# Side-chain replacements in a minibinder against TsaE

The binder covered a patch of bacterial TsaE where two loops meet a helical stretch, a surface that mixes exposed aromatic side chains with threonines and charged groups. All structures and outcomes described here were computed, so they are predictions of binding rather than measurements.

Target sequence: MEYICKNLDDTKKLAEEFANTLVGGEVITLTGDLGAGKTTFTQFLAKAFGIKEAVTSPTFTLMNQYLSGKLKLYHFDMYRIDDIDEILETGLTEYFGAKDAVCLIEWAENIKPLLPQKLIKISIEKLGENERKFIIER

Starting binder, a 64-residue helical protein: GLEMYSPRIQDAVNIIRNSLLQMGFSKRDIERGLDEFLSEYAGKMSDEKLDKKLHRYMRKRFLQ

Predicted starting complex, target first:
């Protein structure tokens, strides 16, 4: 499914609608170039869950968790993972598929062999200043 | 200063600082860790390798 968001309000609406389809146990990959809107989409998604904590980048920590919403959010950034043994040593893949949570994984291609077979894939393309194309594949 | 390093390394350092400060670590401890790493490894490898090694080092130092 392809969605054209002409502005930030459209992106917020899409994130809210997408959040309403989630029940827990989902593993979502999020792809897009730097500045494409991954953080903005993630913040809207977290807000739609009722998460009250500030959503911050997991680039350094590898994973941040947000537990206050109707669904827990586990947010991963695998950009700096060179070797899957590196992530296995952390134990963080144990979060994938948790029934009361949603996993959102940036740069998931770096850990492709560790991903579950069933994924939701979201890609974001910047079309203009405030315009974005989302592709959501279930 | 940080200006002596490439934009890639400056960005990596800033990401690590901000994350550790938000977690409640002291600025003094963070800067000590960064300085220890950069004093040992800066100039000895490509910026791509240095970036990744810096992140791994700081995670081991502060998050384990």
């Amino acid at each position: 499914m392809e969605y054209i968001c002409k502005n930030l309000d459209d992106t917020k609406k899409l994130a809210e609608e997408f959040a309403n389809t989630l029940v827990g146990g989902e593993v979502i990959t999020l792809t897009g170039d730097l500045g494409a809107g991954k953080t903005t989409f993630t913040q809207f998604l977290a807000k739609a869950f009722g998460i009250k904590e500030a959503v911050t980048s997991p680039t350094f920590t590898l994973m941040n968790q947000y537990l206050s919403g109707k669904l827990k959010l586990y947010h991963f950034d695998m950009y700096r993972i060179d070797d899957i043994d590196e992530i296995l040593e952390t134990g963080l893949t144990e979060y994938f598929g948790a029934k009361d949570a949603v996993c959102l994984i940036e740069w998931a291609e770096n850990i492709k062999p560790l991903l579950p077979q069933k994924l939701i894939k979201i890609s974001i393309e910047k079309l203009g200043e405030n315009e974005r194309k989302f592709i959501i594949e279930r | 200063g940080l200006e002596m390093y490439s934009p890639r390394i400056q960005d990596a350092v800033n990401i690590i600082r901000n994350s550790l400060l938000q977690m409640g670590f002291s600025k003094r401890d963070i800067e000590r860790g960064l300085d220890e790493f950069l004093s040992e490894y800066a100039g000895k490898m490509s910026d791509e390798k240095l970036d990744k090694k810096l992140h791994r080092y700081m995670r081991k130092r502060f998050l384990q």

One target loop presented T59, F60, T61 and L62, the other Y79, R80 and D82, and the helical stretch E86, E89 and T90. The binder met them with its first and third helices. Each mutant was made from the best design so far and compared with it. Below, residues belong to the binder unless assigned to the target.

## D51N and R59Y

Both replacements lay in the third helix. D51 had formed a salt bridge with target R80, while R59 had hydrogen-bonded to the backbone of target F60, packed against target F60 and L62, and paired with target E86. The predicted effect was positive, and both were kept. N51 made no lasting contact, but Y59 lay against target T61, L62 and T90. Covering that partly nonpolar patch with a ring may have outweighed the lost salt bridges.

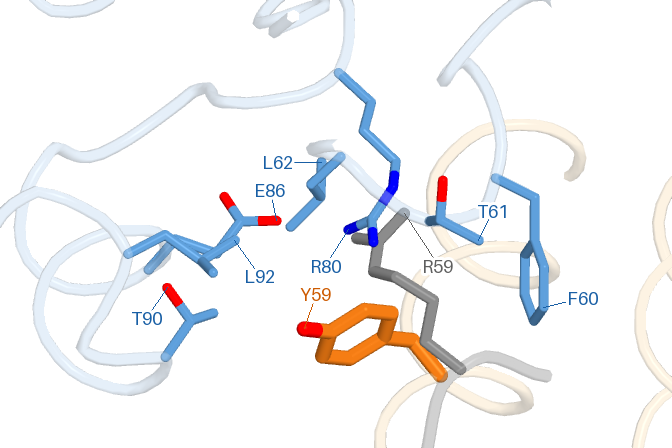
R59Y near target F60, T61, L62, E86 and T90, with the old side chain gray, the new one orange and target residues blue. Dashes in these pictures mark polar contacts in a single prediction; the description keeps to bonds found in a majority of the models.

## E48K, R56Q and Q64N

E48 had grazed target Y79, and Q64 target E89 and T90. R56 had bonded to the backbone of target R80 and formed salt bridges with target D82 and E86. The mutant was predicted to bind far more weakly, and no reliable pose emerged. Neutral glutamine cannot form those salt bridges, which makes R56Q the likeliest cause.

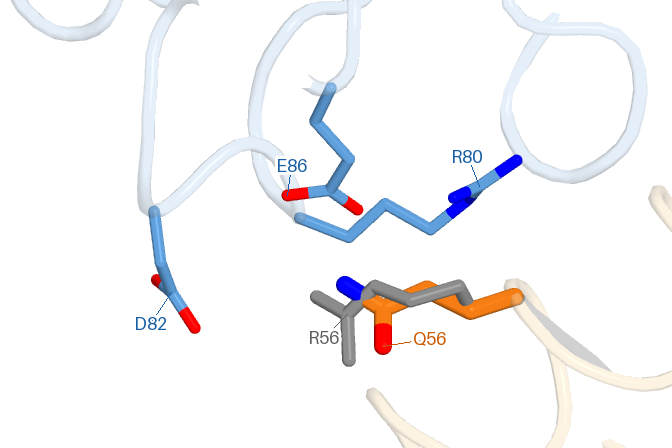
R56Q with target R80, D82 and E86, overlaid on the earlier pose.

## M58L and Q64F

M58 had packed against target F60 from the third helix, while the terminal Q64 had only brushed the target. The pair was computed to be highly unfavorable, leaving the binder's placement uncertain. Branched leucine may fit the ring less well than flexible methionine, although the new terminal phenylalanine could also have interfered.

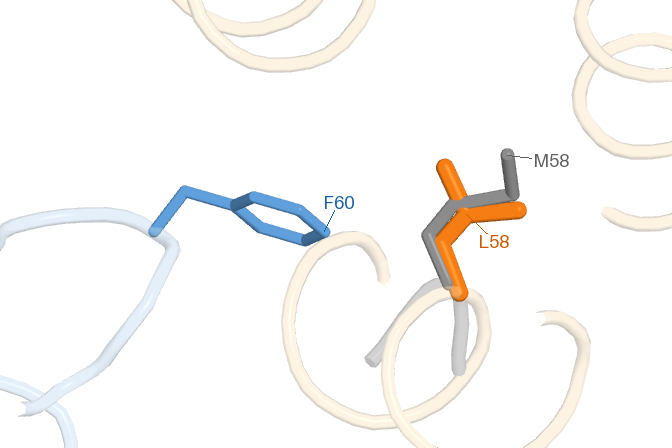
M58L beside target F60, overlaid on the earlier pose.

## D29E and H55L

D29, in the second helix, had no persistent target contact; H55, in the third, had rested against target T59, F60 and R80. This mutant was predicted to bind much more tightly and became the best design so far. L55 retained those neighbors and added target Y79, whose backbone now also hydrogen-bonded to K52. E29 stayed clear of the target, so the gain probably came from a nonpolar side chain settling between two aromatic rings.

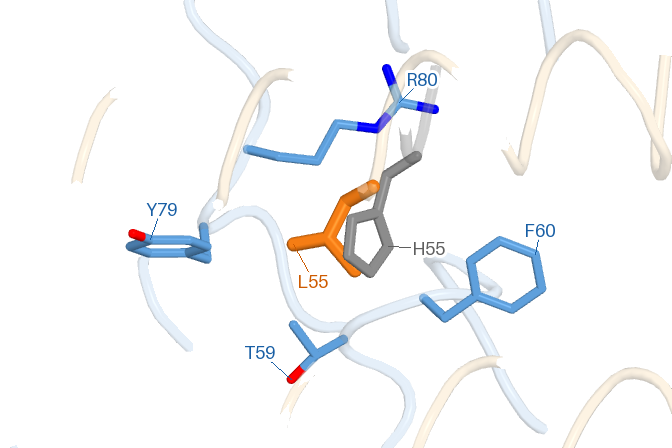
H55L among target T59, F60, Y79 and R80.

## K52L and M58F

K52 had lain along target Y79 and R80, bonding to the backbone of the former and forming a salt bridge with target D82. M58 had touched target F60. The predicted effect was strongly negative, with no dependable pose. Leucine lacks the charge that paired with the aspartate, and phenylalanine may have added awkward bulk.

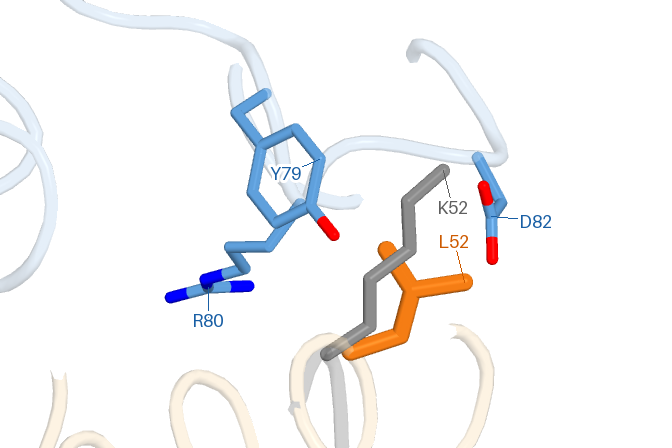
K52L with target Y79, R80 and D82, overlaid on the earlier pose.

## E48R and L63A

E48 had made glancing contact with target Y79, and L63, near the end of the third helix, had packed against target F60 and T61. Replacing them was computed to be very unfavorable, and the binder could not be placed with confidence. Alanine probably left the ring partly uncovered, though the charge reversal may have contributed.

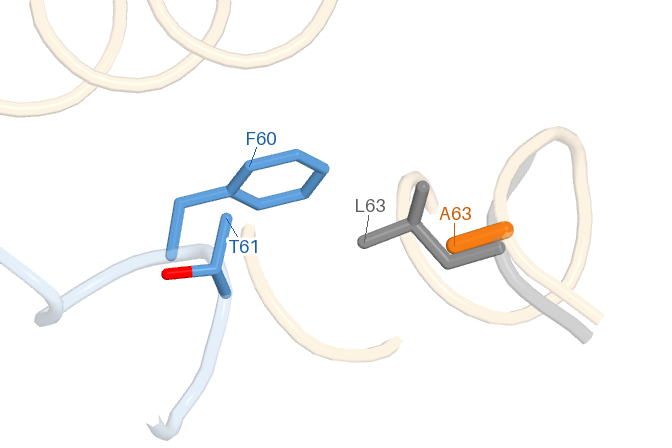
L63A beside target F60 and T61, overlaid on the earlier pose.

## S19A and L55H

S19 had touched target F60 from the first helix, and L55 had sat among target T59, F60, Y79 and R80. The prediction was for much weaker binding. A19 still met the ring, but H55 reached only target F60 and R80, and K52 lost its backbone hydrogen bond. This reversal of the earlier gain supported the inference that leucine suited the site better than polar histidine.

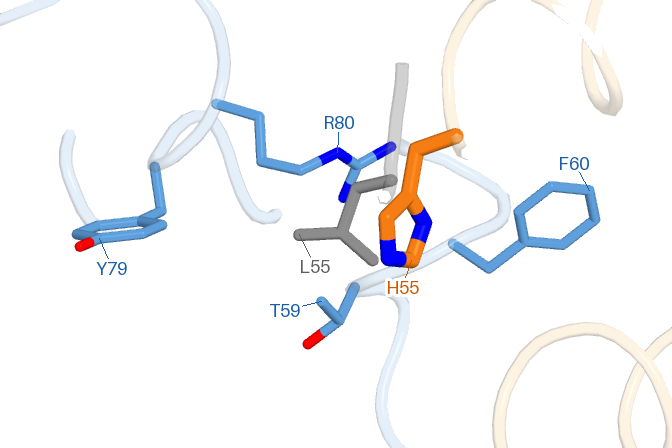
L55H among target T59, F60, Y79 and R80.

## N51F and L55Y

N51 had skimmed target Y79, while L55 had bridged the two target loops. The predicted effect of these aromatic replacements was sharply negative. F51 found no stable partner, Y55 lost target T59 and Y79, and the hydrogen bond from K52 disappeared again. Like histidine, tyrosine may be too flat and polar for this recess.

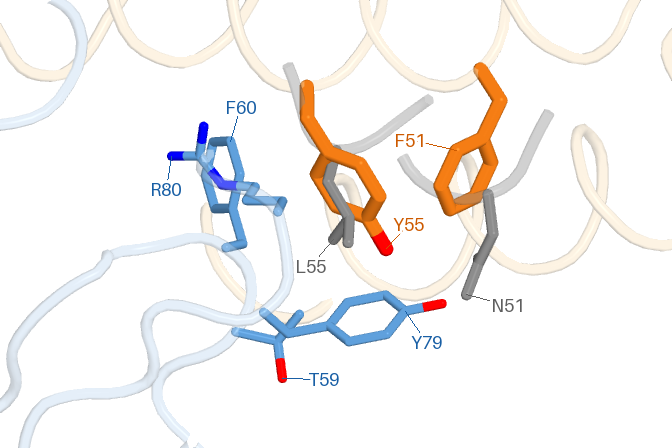
L55Y and N51F near target T59, F60, Y79 and R80.

## S19A and Y59R

S19 had adjoined target F60, and Y59 had covered target T61 and L62. The combination was computed to be strongly unfavorable and gave no trustworthy pose. Restoring arginine plausibly undid the tyrosine's packing, but S19A, never tested alone, may have shared the cost.

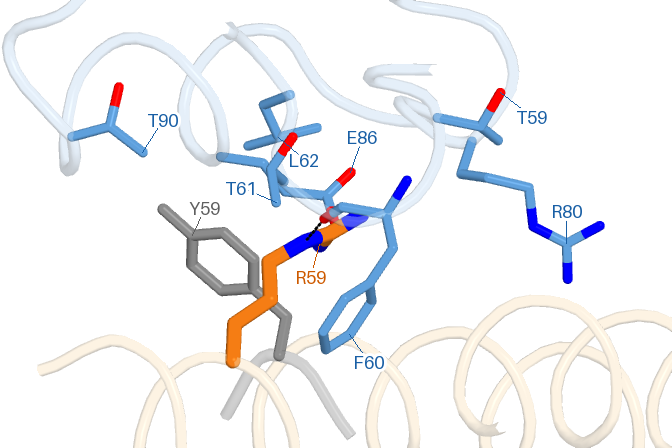
Y59R near target F60, T61, L62, E86 and T90.

## M4E, N18Y and G33A

M4 lay in a loop, N18 in the first helix and G33 in the second, none in sustained contact with the target. The mutant was predicted to bind more tightly, and all three replacements were carried forward. Y18 reached target T56, extending the interface, whereas E4 and A33 remained outside it. The added packing may explain the gain, though alanine could also have steadied its helix.

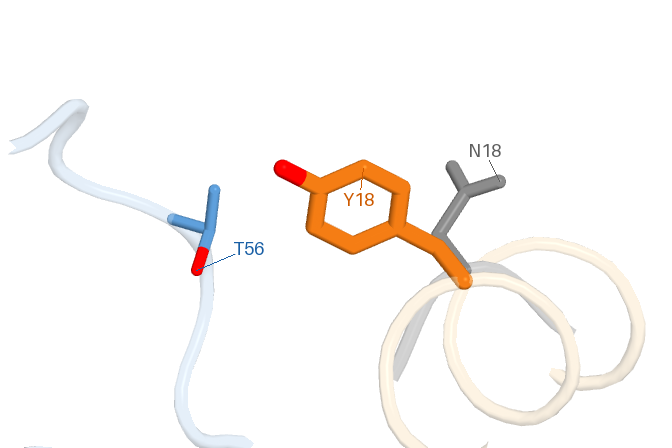
N18Y beside target T56.

## I16V, S19T and M58Q

I16, S19 and M58 had all helped enclose target F60. Together their replacements had a strongly negative predicted effect, and the pose became unreliable. Valine is shorter, threonine adds a branch and glutamine is polar, so any of them might have spoiled the fit around the ring.

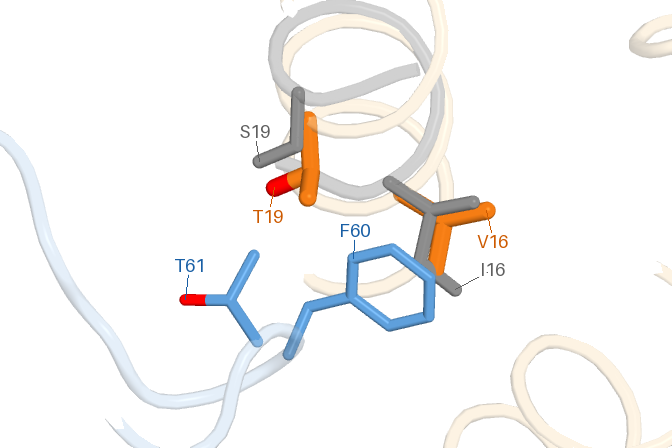
S19T and I16V near target F60 and T61, overlaid on the earlier pose.

## Y59T and L63V

Y59 had packed against target T61, L62 and T90, and L63 against target F60 and T61. Far weaker binding was predicted, without a well-defined complex. Both new side chains are smaller and branch close to the backbone, which probably reduced their reach and may have destabilized the helix.

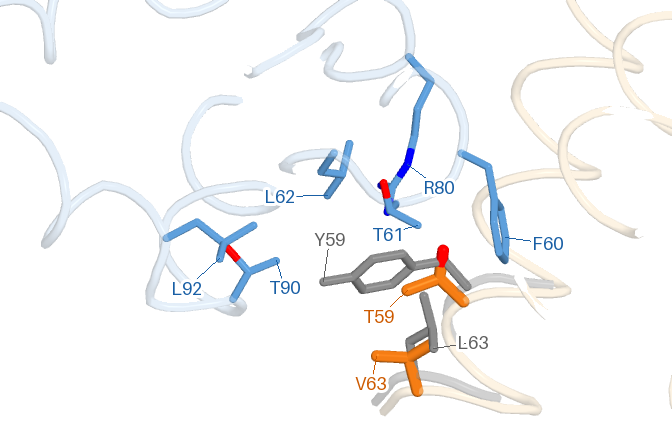
Y59T and L63V near target F60, T61, L62 and T90, overlaid on the earlier pose.

## L55H and Y59R

L55 had spanned target F60 and Y79, with Y59 on target T61, L62 and T90 one helical turn away. Returning both to their starting identities was computed to be highly unfavorable, and no convincing pose was found. Y18 evidently could not make up for two more polar side chains at the center of the interface.

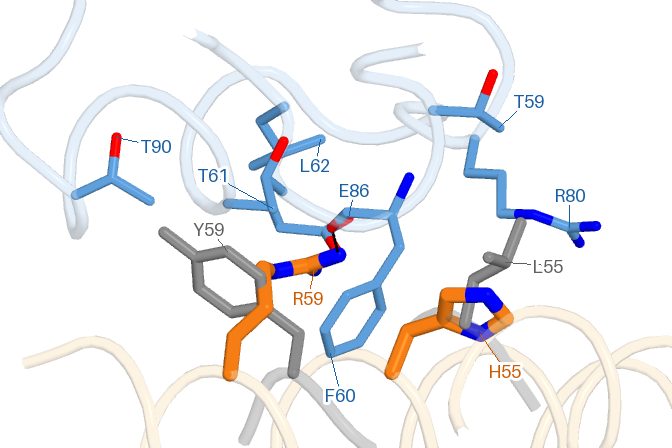
Y59R and L55H near target T59, F60, T61, L62 and R80.

## L20Q, E48L and M58Y

L20 and M58 had flanked target F60, while E48 had lightly touched target Y79. This mutant was predicted to bind much more weakly and had no settled placement. A polar amide and a bulky phenol may both have disturbed the pocket around the phenylalanine; the part played by E48L was unclear.

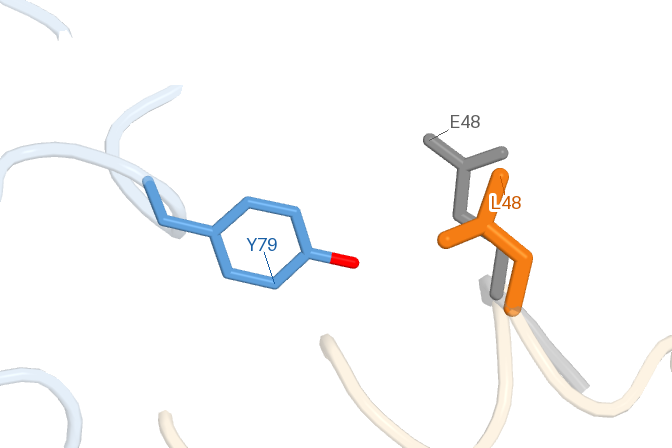
E48L beside target Y79, overlaid on the earlier pose.

## M58F and Y59R

M58 had met target F60, and its neighbor Y59 target T61, L62 and T90. The predicted effect was heavily negative, and the binder shifted. F58 still touched target F60, while R59 bonded to that residue's backbone and packed against it and target L62. R8 and D11 formed new salt bridges with target D82 and R80, respectively, but K52 lost its hold on target Y79 and R80. The new charge pairs apparently did not compensate for the original fit.

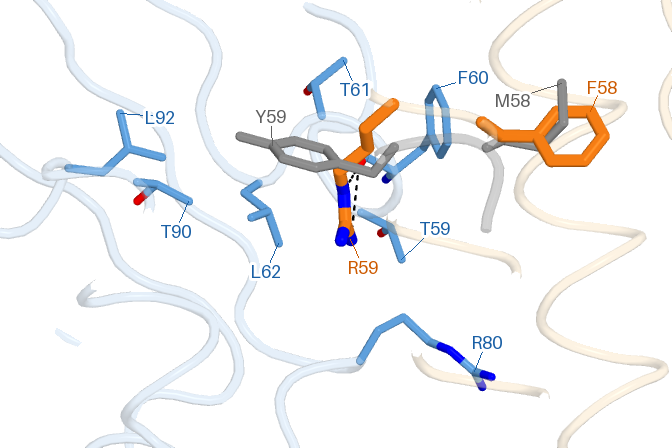
Y59R and M58F near target F60, T61, L62 and T90.

## N51V and L63F

N51 had been at the fringe of target Y79, and L63 against target F60 and T61. These replacements were computed to be very unfavorable, and the pose moved. V51 still grazed target Y79, but F63 kept only target F60. I15 reached target Y79 and W107, Y18 reached target L34, and K52 left target Y79 and R80. Taken with the alanine and valine mutants, this suggested that position 63 needed leucine's size and shape.

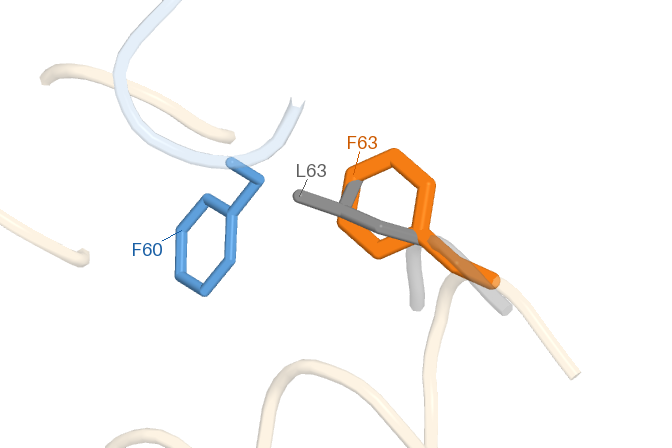
L63F beside target F60, with the old binder overlaid on the new pose.

## Y18H and L20D

In the first helix, Y18 had rested on target T56 and L20 on target F60. Binding was predicted to be far weaker, with the placement left in doubt. Burying a charged aspartate beside a phenyl ring was probably costly, and the smaller histidine may have lost contact as well.

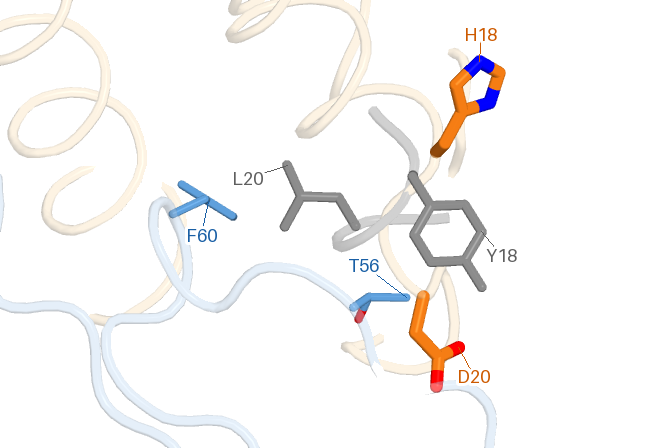
L20D and Y18H near target T56 and F60, overlaid on the earlier pose.

## L34F and R56K

L34, in the second helix, had no regular target contact. R56 had bonded to the backbone of target R80 and paired with target D82 and E86. The predicted effect was strongly negative. K56 preserved the salt bridges but lost the backbone bond, and F34 stayed off the target. Arginine's branched head may therefore matter beyond its charge, unless F34 disturbed the binder's own fold.

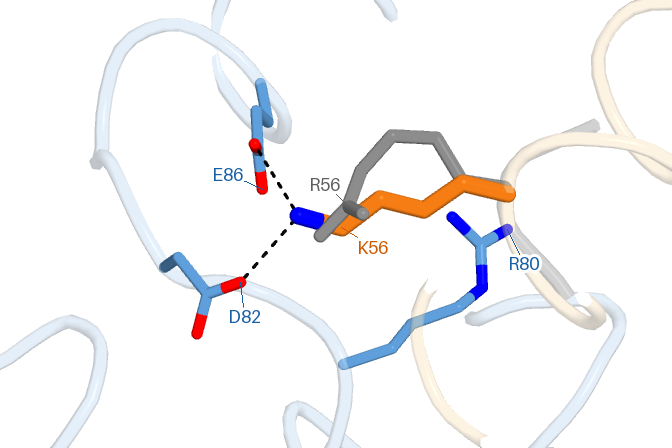
R56K with target R80, D82 and E86.

## Y18F, R56Y and Y59F

Y18 had touched target T56, R56 had engaged target R80, D82 and E86, and Y59 had covered target T61, L62 and T90. The mutant was computed to be highly unfavorable and yielded no credible pose. Losing the arginine's polar network was the most plausible cause, so this said little about the two tyrosine hydroxyls.

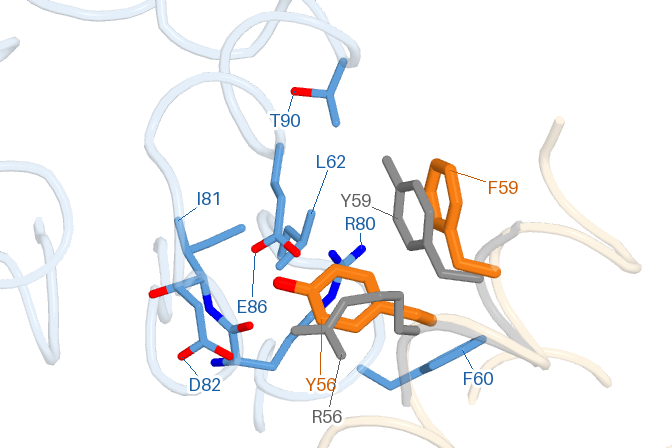
Y59F and R56Y near target L62, R80, D82, E86 and T90, overlaid on the earlier pose.

## What the predictions favor on TsaE

The best design overall carried M4E, N18Y, D29E, G33A, D51N, H55L and R59Y. It had a confidently modelled interface and was predicted to bind much more tightly than the starting binder.

Final sequence: GLEEYSPRIQDAVNIIRYSLLQMGFSKREIERALDEFLSEYAGKMSDEKLNKKLLRYMYKRFLQ

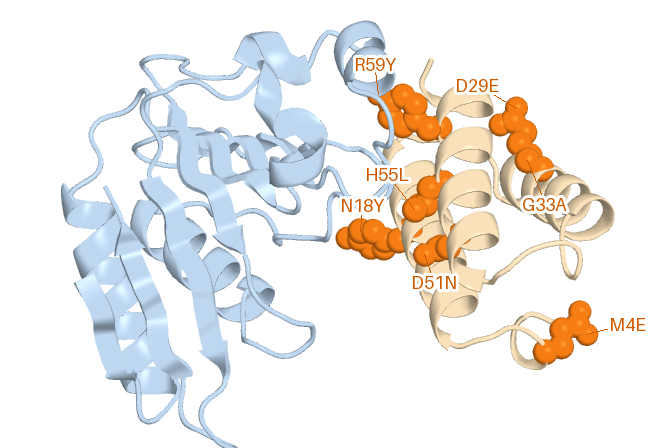
The final complex, with the target pale blue, the binder pale orange and side chains that differ from the start as orange spheres.

Because replacements always came in groups, the preferences at single positions remain inferences. The predictions favored a close, mostly nonpolar pocket around target F60, built from I16, S19, L20, L55, M58 and L63. They favored leucine at position 55, reaching across to target Y79, and tyrosine at 59, over target T61, L62 and T90. Tyrosine at 18 appeared useful for extending the interface to target T56. Along the charged edge, they favored K52 and R56, which paired with target acidic residues and hydrogen-bonded to the backbone of target Y79 and R80.

The changes to avoid, on this evidence, were added polarity or altered bulk around target F60, histidine or tyrosine at 55, arginine or threonine at 59, and loss of either the lysine at 52 or the arginine at 56.